The target is a cupin from Mycolicibacter nonchromogenicus. Its site is formed mostly by beta strands, which present a patch of aromatic and aliphatic side chains bordered by polar and charged residues.

Target sequence: MWRTAAISATLAVVLAPSAGATPSDKTHGVTLSQTTGEGRDYFLREITIEPGGSTGWHWHGGTVFGVVRQGTLTHNRADCSLDGIYGPGDPMTEPGGPEHAHIGRNLGSTPVVLEAVYLLPIDAPFFEDAPDPGCGYA

Starting design, a 92-residue minibinder: MKKKKEKKEIEQIIKDLYEMMKKYLPPDEYEEFSKFLEETVKELKEKGKPFPFDHEALEEFFKSKSPKGKKLFFEFLKFLILIKLLILKKKQ

The two are predicted to dock like this:
């Protein structure tokens, strides 16, 4: 009259801390303007990356368009390819989705200042941290 | 902000955008942007709704433009955000 109660260990798989997540460094953002409509949040933000800083590897829940206002931004895709090197007045875009992780770096000696327009799902964060894809510079 | 002042501000912003487009865009891109802006303004006026954008269409529009067209498209997006803010304040 013995029943082996195999108590399954409750797998409290706390999502492993994002192994290799690359948080930003010396990067600051401020929202200049925002609005909501037709199931999207729209933001105009100013992003500053101090010399030697980076955005870290990240992705957005929607499309981001940007223009560099100051400095020189080095921008790479998660496959390690160079998206571009952007100077003052240069426009850029970042597609949305977790498969489009990217990084912006300030390899120069003056601040990088960006203006960016975010087209995001309602209540989405500005970005999600992504694992380092192993390109050797983040 | 008074309704009359808000209407003048929107009209002036649209006028300034057309002048910037005319000054900075190649003729074929000017025609494309003019058509896009006309339809956007028409929808805002007729429906009174926030601008509806398919982000994939916006990405394709952006990618197909010259460097000057890309920069102006960014200013166009800033303009649309500003227009929506004025509309939202009007409803306040």
């Amino acid at each position: 009259m013995w029943r082996t109660a195999a108590i399954s260990a409750t797998l409290a798989v706390v999502l492993a801390p994002s192994a290799g997540a690359t948080p930003s460094d010396k990067t600051h953002g401020v929202t200049l303007s925002q609005t909501t409509g037709e199931g999207r949040d729209y933001f105009l933000r100013e992003i500053t990356i101090e010399p030697g800083g980076s955005t870290g590897w990240h992705w957005h829940g929607g499309t981001v368009f940007g223009v560099v206002r100051q400095g020189t931004l080095t921008h790479n895709r998660a496959d390690c390819s160079l998206d571009g090197i952007y100077g003052p007045g240069d426009p850029m875009t970042e597609p949305g989705g977790p498969e489009h992780a990217h990084i912006g770096r300030n390899l120069g000696s003056t601040p990088v200042v960006l203006e960016a327009v975010y087209l995001l799902p309602i209540d989405a964060p500005f970005f999600e941290d992504a694992p380092d894809p192993g390109c050797g510079y983040a | 902000m008074k309704k009359k002042k808000e209407k003048k501000e929107i009209e002036q912003i649209i006028k300034d955008l057309y002048e910037m487009m005319k000054k900075y865009l190649p003729p074929d891109e000017y025609e494309e942007f003019s058509k896009f802006l006309e339809e956007t303004v028409k929808e805002l006026k007729e429906k009174g709704k926030p601008f509806p954008f398919d982000h994939e269409a916006l990405e394709e529009f952006f990618k197909s433009k010259s460097p000057k067209g890309k920069k102006l498209f960014f200013e166009f997006l800033k303009f649309l955000i500003l227009i929506k803010l004025l509309i939202l304040k009007k409803k306040q």

The structures and all effects on binding are computed estimates, presumably reasonable but not measured.

The starting design meets the target through helix 3, helix 4 and the loop before helix 3. It is the initial lead. Each mutant is made from the current lead and compared with it, and its changes are carried forward only if it is predicted to bind better.

The mutant combining Phe62Leu and Glu75Asp is predicted to bind far worse. In the lead, Phe62 of helix 3 rests against target Phe65, Pro91, Met92 and Thr93, while Glu75 of helix 4 forms a salt bridge with target Arg69. Both replacements are shorter and may fall short of these partners, but the mutant has no reliable placement in which to check this.

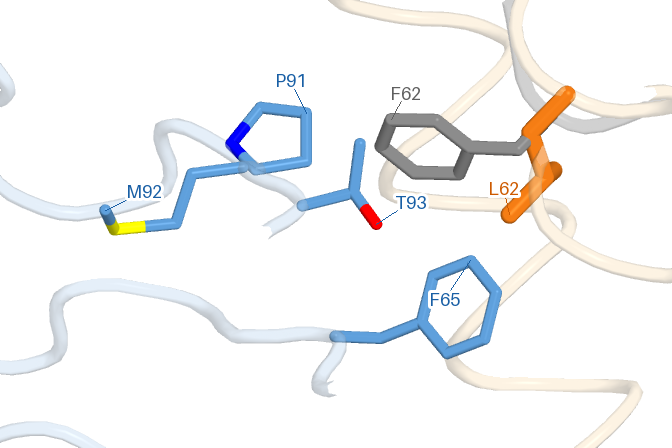
Phe62Leu, overlaid on the lead's pose near target Phe65, Pro91, Met92 and Thr93, with the old side chain gray, the new one orange and target residues blue. Dashes in these pictures mark polar contacts in a single prediction; only those that persist from model to model count as bonds in the text.

Together, Phe51Glu, Glu59Asp, Glu75Lys and Leu77Phe are predicted to be severely damaging. No dependable complex emerges. The changes put a charge where loop residue Phe51 touched target Tyr42, shorten the hydrogen-bonding partner of target Thr63, place a positive charge near target Arg69 and add bulk beside target Phe65 and Val117. Any of these could contribute.

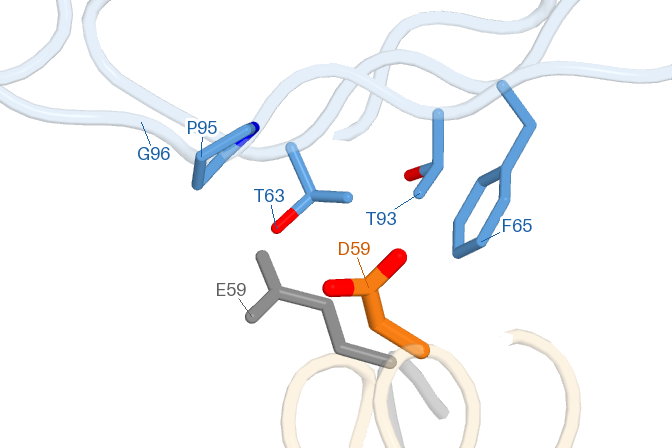
Glu59Asp, overlaid on the lead's pose near target Thr63 and Pro95.

With Leu58Val, Glu59Arg, Lys78Glu and Ile81Val, the design is expected to be a much weaker binder. Its position on the target is uncertain. Lys78 of helix 4 originally pairs with target Glu115, so reversing its charge may create repulsion, and valine offers less surface than Ile81 to target Tyr42 and Val117. These effects cannot be separated from those in helix 3.

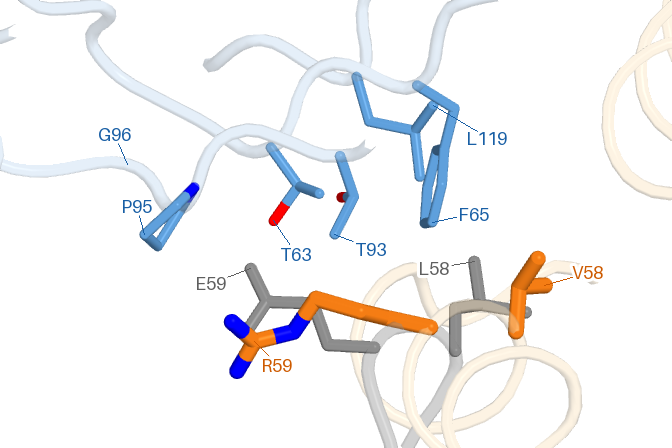
Glu59Arg and Leu58Val, overlaid on the lead's pose near target Thr63, Phe65 and Leu119.

A mutant carrying His55Lys, Phe62Met, Phe73Leu and Phe74Leu is predicted to bind far worse. In the lead, all three phenylalanines gather around target Phe65, with Phe74 also spanning the strands that carry target Val67 and Val117, and His55 hydrogen bonds to target Thr63. Removing the rings plausibly hollows out the interface, although the new contacts cannot be established.

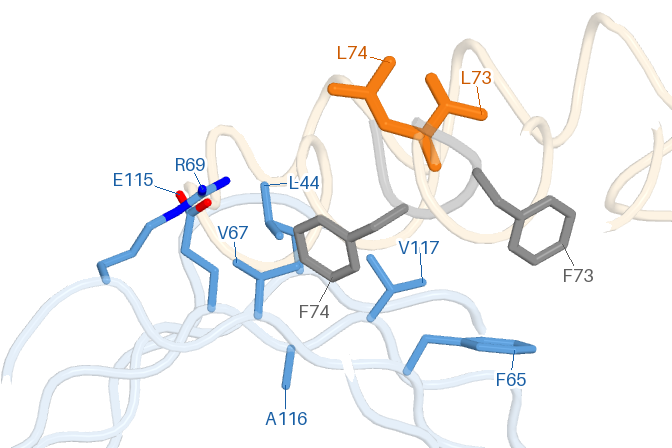
Phe74Leu and Phe73Leu, overlaid on the lead's pose near target Phe65, Val67 and Val117.

Glu59Arg alone is predicted to be severely damaging. The glutamate, on helix 3, hydrogen bonds to target Thr63 and lies against target Pro95, whereas the mutant finds no convincing binding mode. Arginine is longer and donates rather than accepts hydrogen bonds, which probably suits this spot poorly. This change could by itself account for the outcome of the earlier mutant containing it.

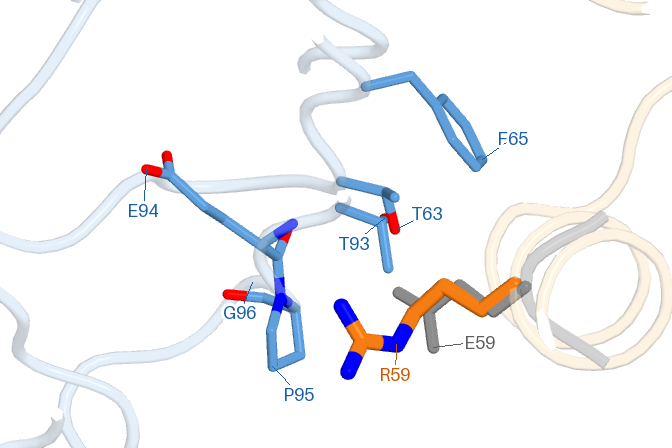
Glu59Arg, overlaid on the lead's pose near target Thr63, Glu94 and Pro95.

Lys71Arg, in helix 4, is predicted to be advantageous and gives a new lead. The lysine sat near the like charge of target Arg69. The arginine instead hydrogen bonds to the backbone of target Gly89 and lies against target Pro91, suggesting that its longer reach finds a better home for the charge. Elsewhere, binder Ile81 gains a backbone hydrogen bond to target Ser33, while binder Phe51 and Phe62 lose some packing.

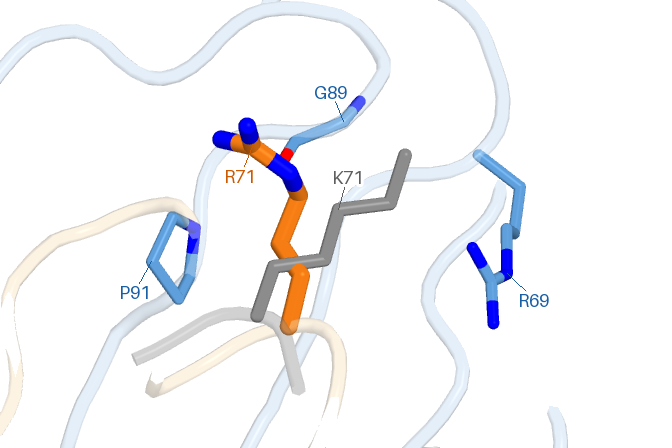
Lys71Arg beside target Arg69, Gly89 and Pro91.

Adding Glu59Trp, Lys70Phe, Glu75Tyr and Lys90Asp is expected to give a much weaker binder. The mutant cannot be placed with confidence. Bulky rings replace the acidic partners of target Thr63 and Arg69 and the lysine beside target Pro91, while a new acid may approach target Glu38. Lost polar pairing is a plausible cause.

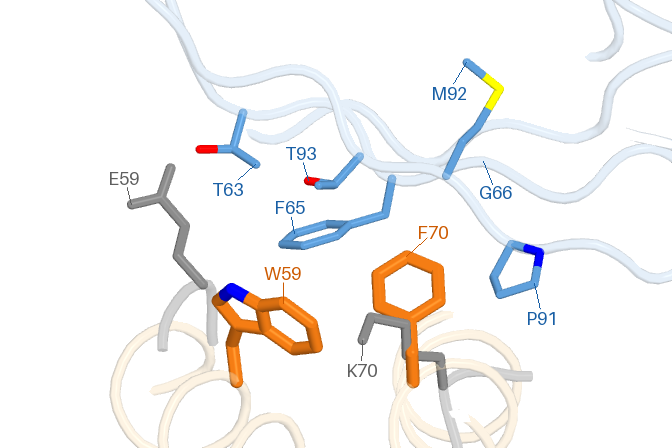
Lys70Phe and Glu59Trp near target Thr63, Phe65 and Pro91.

The Leu58Phe mutant is predicted to bind worse. This helix 3 leucine touches target Leu119, and the ring reaches target Phe65 as well. However, binder Lys84 loses its hydrogen bonds to target Ser33 and Gln34, and binder Leu86 leaves target Tyr42. Extra bulk here may disturb the seating of helix 4.

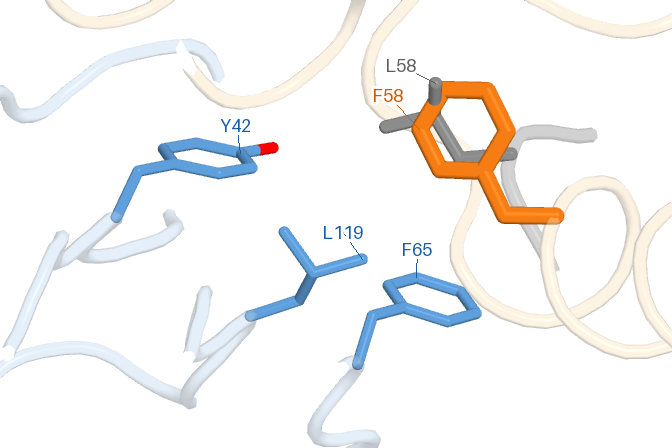
Leu58Phe among target Tyr42, Phe65 and Leu119.

Arg71His is predicted to be damaging. Histidine keeps the hydrogen bond to the backbone of target Gly89 but packs against target Val67 instead of Gly89 and Pro91. The binder shifts, and its Phe62 loses contact with target Phe65. The shorter side chain may preserve the bond at the expense of the wider fit.

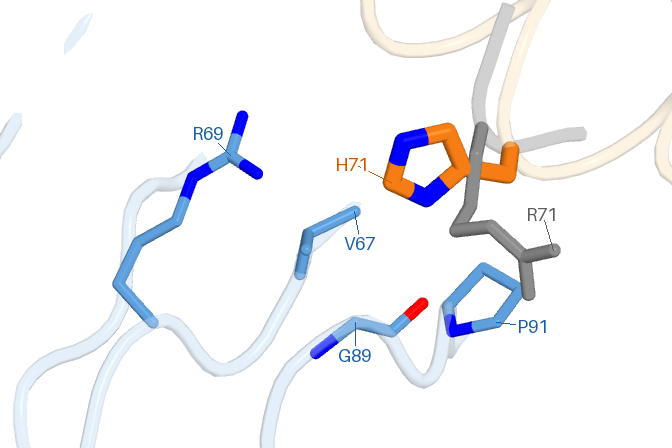
Arg71His beside target Val67, Gly89 and Pro91.

The combination of Leu58Ala, Lys84Arg and Leu85Ile is predicted to bind better and becomes the current lead. Ala58 contacts target Phe65 instead of Leu119. On helix 4, Arg84 trades the lysine's partners for hydrogen bonds to target Thr35 and the Thr36 backbone, and Ile85 grazes the same strand. The binder shifts, bringing its Phe51 back to target Tyr42. A smaller residue 58 may allow this, but no change is tested alone.

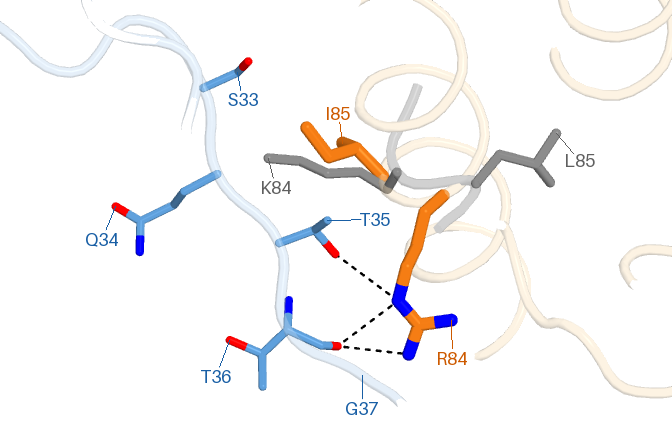
Lys84Arg and Leu85Ile along target Ser33 to Gly37.

His55Asp with Leu72Val is expected to make a stronger binder, and both changes are kept. His55, on helix 3, contacted target Thr63 and Leu119. The aspartate forms a salt bridge with target Arg40 and a hydrogen bond to the target Thr63 backbone, although binder Glu59 loses its hold on that threonine. Residue 72 has no consistent target contact in either form, so the new charge pair is the likelier explanation.

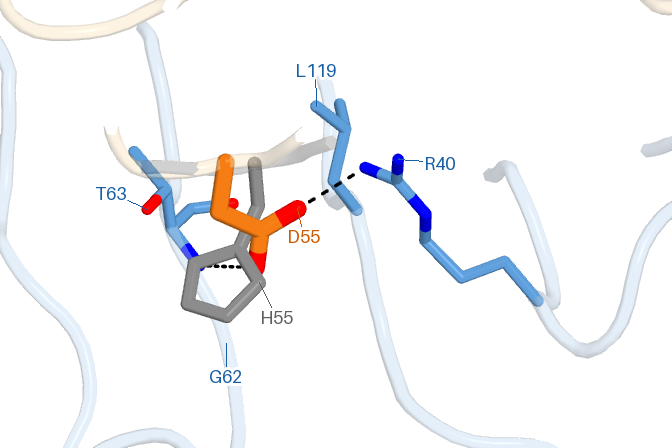
His55Asp beside target Arg40, Thr63 and Leu119.

With Leu77Trp, the design is predicted to bind worse. The helix 4 leucine fits against target Phe65 and Val117. Tryptophan extends to target Tyr42 and Leu119 as well, while binder Lys63 parts from target Thr93. The contacts do not clearly explain the result, though the large ring may crowd the interface.

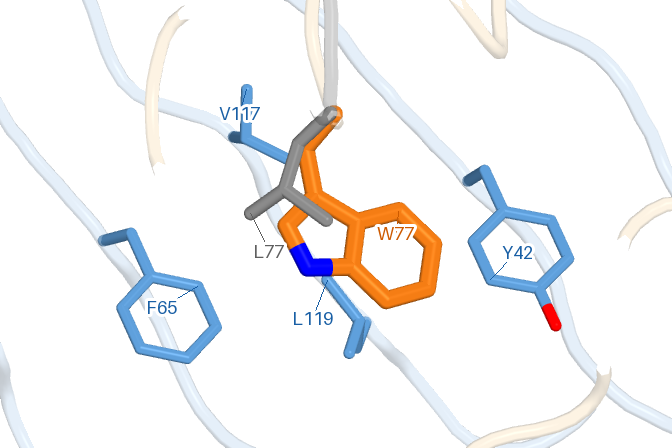
Leu77Trp among target Tyr42, Phe65, Val117 and Leu119.

The set Phe51Met, Phe74Leu, Lys78Ile and Arg84Lys is predicted to be highly damaging. It removes the ring beside target Tyr42, shrinks the side chain covering target Phe65, Val67 and Val117, and eliminates the charge that pairs with target Glu115. With no trustworthy complex, these remain candidate causes, and Phe74Leu again appears only alongside other changes.

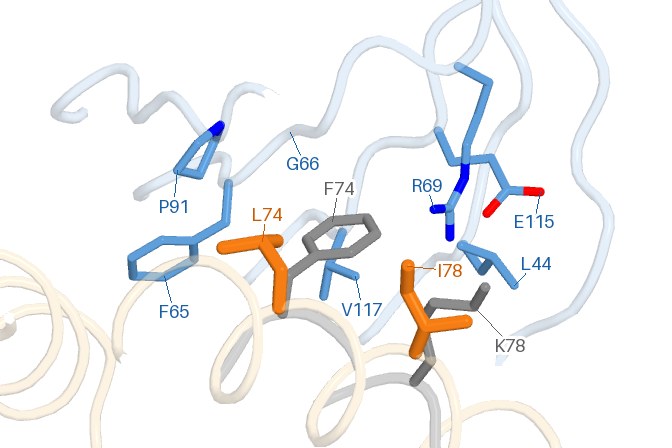
Phe74Leu and Lys78Ile near target Leu44, Phe65, Glu115 and Val117.

The set Phe53Lys, Pro67Lys, Phe76Ile and Arg84Tyr is predicted to be advantageous, and all four enter the lead. Where Pro67 of helix 4 only brushed target Pro91, lysine lies against it and forms a salt bridge with target Asp90. Tyr84 gives up the hydrogen bond to target Thr36 but spreads its ring across target Thr35, Gly37 and Tyr42. In the binder's loop, residue 53 loses its backbone hydrogen bond to target Arg40, but the Phe51 and Pro52 backbones now bond to that arginine, and Phe51 also to target Tyr42. Residue 76 stays out of the interface. The gain may come from charge pairing, ring packing, the loop or all three.

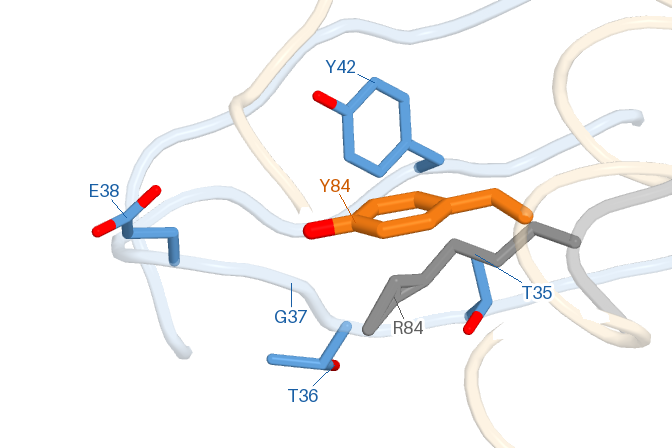
Arg84Tyr beside target Thr35, Gly37 and Tyr42.

Pairing Leu77Ala with Tyr84Thr is expected to give a weaker binder. Ala77 retains target Val117 but no longer reaches Phe65, and Thr84 retains target Thr35 but loses Gly37 and Tyr42. The loop's backbone hydrogen bonds to target Arg40 also disappear. Both smaller side chains probably leave useful surface uncovered.

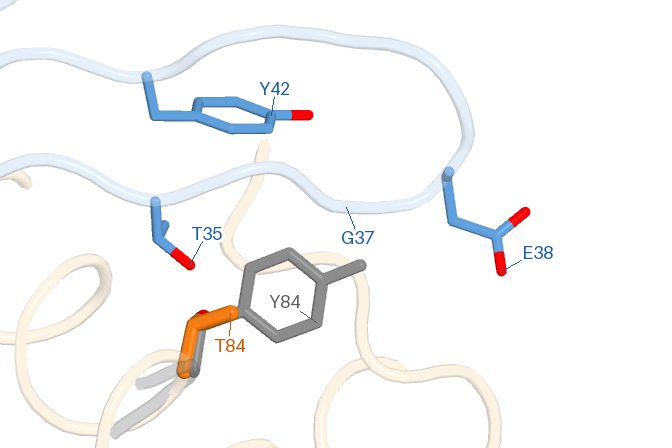
Tyr84Thr beside target Thr35, Gly37 and Tyr42.

The mutant with Lys49Glu, Phe62Tyr, Lys67Arg and Phe74Gln is predicted to bind far worse. Its arrangement on the target is unresolved. Tyrosine and glutamine introduce polar groups where phenylalanines covered target Phe65 and its largely nonpolar neighbors, which is likely costly. Glu49, in the loop, could also repel target Glu38.

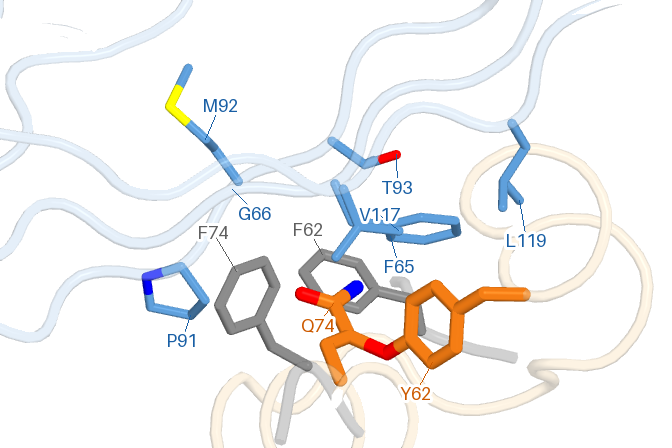
Phe74Gln and Phe62Tyr, overlaid on the lead's pose near target Phe65, Pro91 and Val117.

Gly48Glu, Lys49Val, Phe62Leu and Lys78Arg are together predicted to be severely damaging. Glu48 makes no lasting contact, Val49 touches target Glu38, and Arg78 preserves the salt bridge with target Glu115. Leu62 keeps target Phe65 but loses Pro91, Met92 and Thr93, and the loop's backbone bonds move away from binder Phe51. Reduced packing and the rearranged loop are both plausible causes.

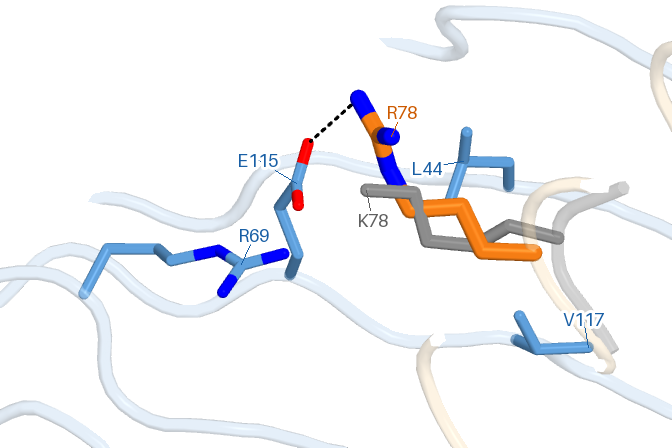
Lys78Arg beside target Leu44, Arg69 and Glu115.

Glu32Ser with Phe62Trp is expected to produce a much weaker binder. Residue 32, on helix 2, has no stable target contact before or after, and Trp62 touches the same target residues as the phenylalanine, so local contacts explain little. Binder Phe51 loses its backbone bonds to target Arg40 and Tyr42, perhaps because the larger ring alters the fit, although an effect of Ser32 on the fold cannot be excluded.

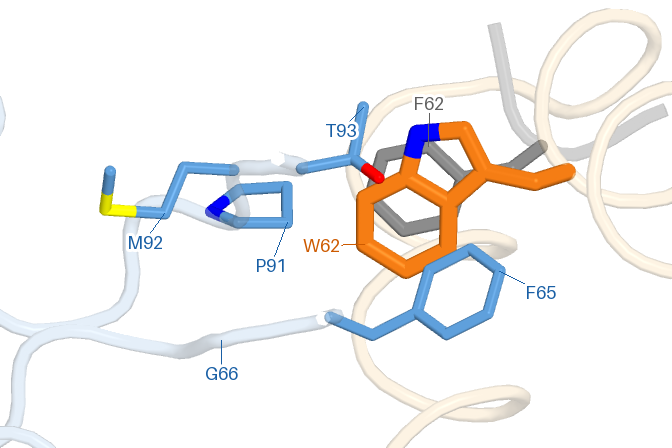
Phe62Trp among target Phe65, Pro91, Met92 and Thr93.

The Asp55Ser and Phe73Met mutant is predicted to bind far worse. Serine cannot reproduce the aspartate's salt bridge with target Arg40, and methionine replaces the ring against target Phe65 with a flexible chain. No reliable complex is obtained, and either loss could be responsible.

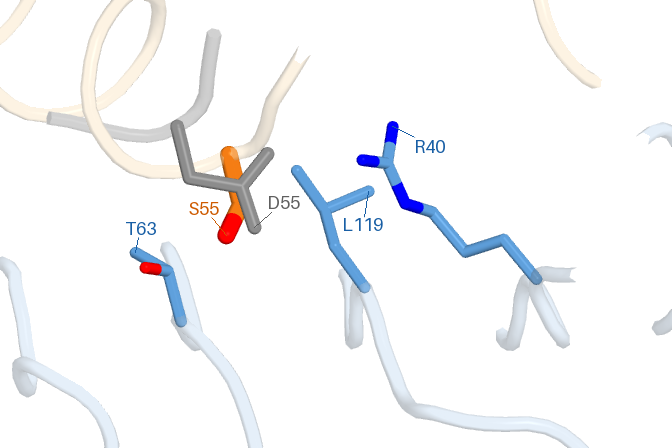
Asp55Ser near target Arg40, Thr63 and Leu119.

The best design overall is the lead that emerged from the Phe53Lys, Pro67Lys, Phe76Ile and Arg84Tyr mutant, and it is predicted to bind far better than the start. Relative to the starting sequence, it carries Phe53Lys, His55Asp, Leu58Ala, Pro67Lys, Lys71Arg, Leu72Val, Phe76Ile, Lys84Tyr and Leu85Ile.

Final sequence: MKKKKEKKEIEQIIKDLYEMMKKYLPPDEYEEFSKFLEETVKELKEKGKPFPKDDEAAEEFFKSKSKKGKRVFFEILKFLILIYILILKKKQ

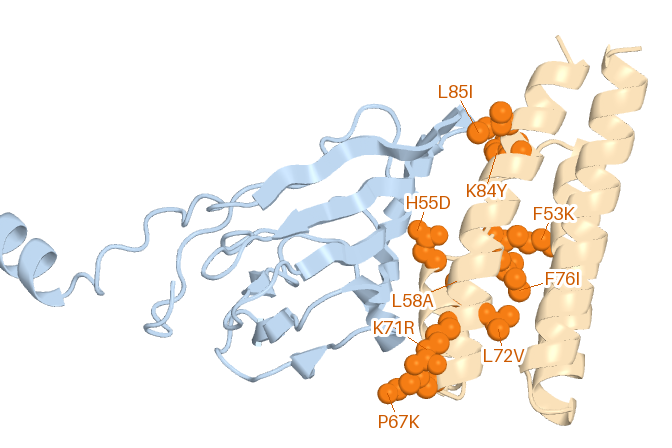
The final complex, with the target pale blue, the binder pale orange and side chains that differ from the start as orange spheres.

The predictions favor a binder with a closely fitted hydrophobic center, in which Phe62, Phe73, Phe74 and Leu77 surround target Phe65 and Ile81 extends the packing across target Tyr42 and Val117. They also favor a design with a small residue at 58, an aromatic ring at 84 and a loop whose backbone at 51 and 52 bonds to target Arg40 and Tyr42, although much of this evidence comes from combined changes.

Around that center, the favored side chains complement the target's polar rim: acids at binder positions 55, 59 and 75 for target Arg40, Thr63 and Arg69, lysines at 67 and 78 for target Asp90 and Glu115, and arginine at 71 for the target Gly89 backbone. Single changes argue against arginine at 59, histidine at 71, phenylalanine at 58 and tryptophan at 77, even though the last two touch more of the target. Combined changes suggest avoiding smaller, larger or more polar replacements for the central phenylalanines, as well as changes that break the rim's charge pairs.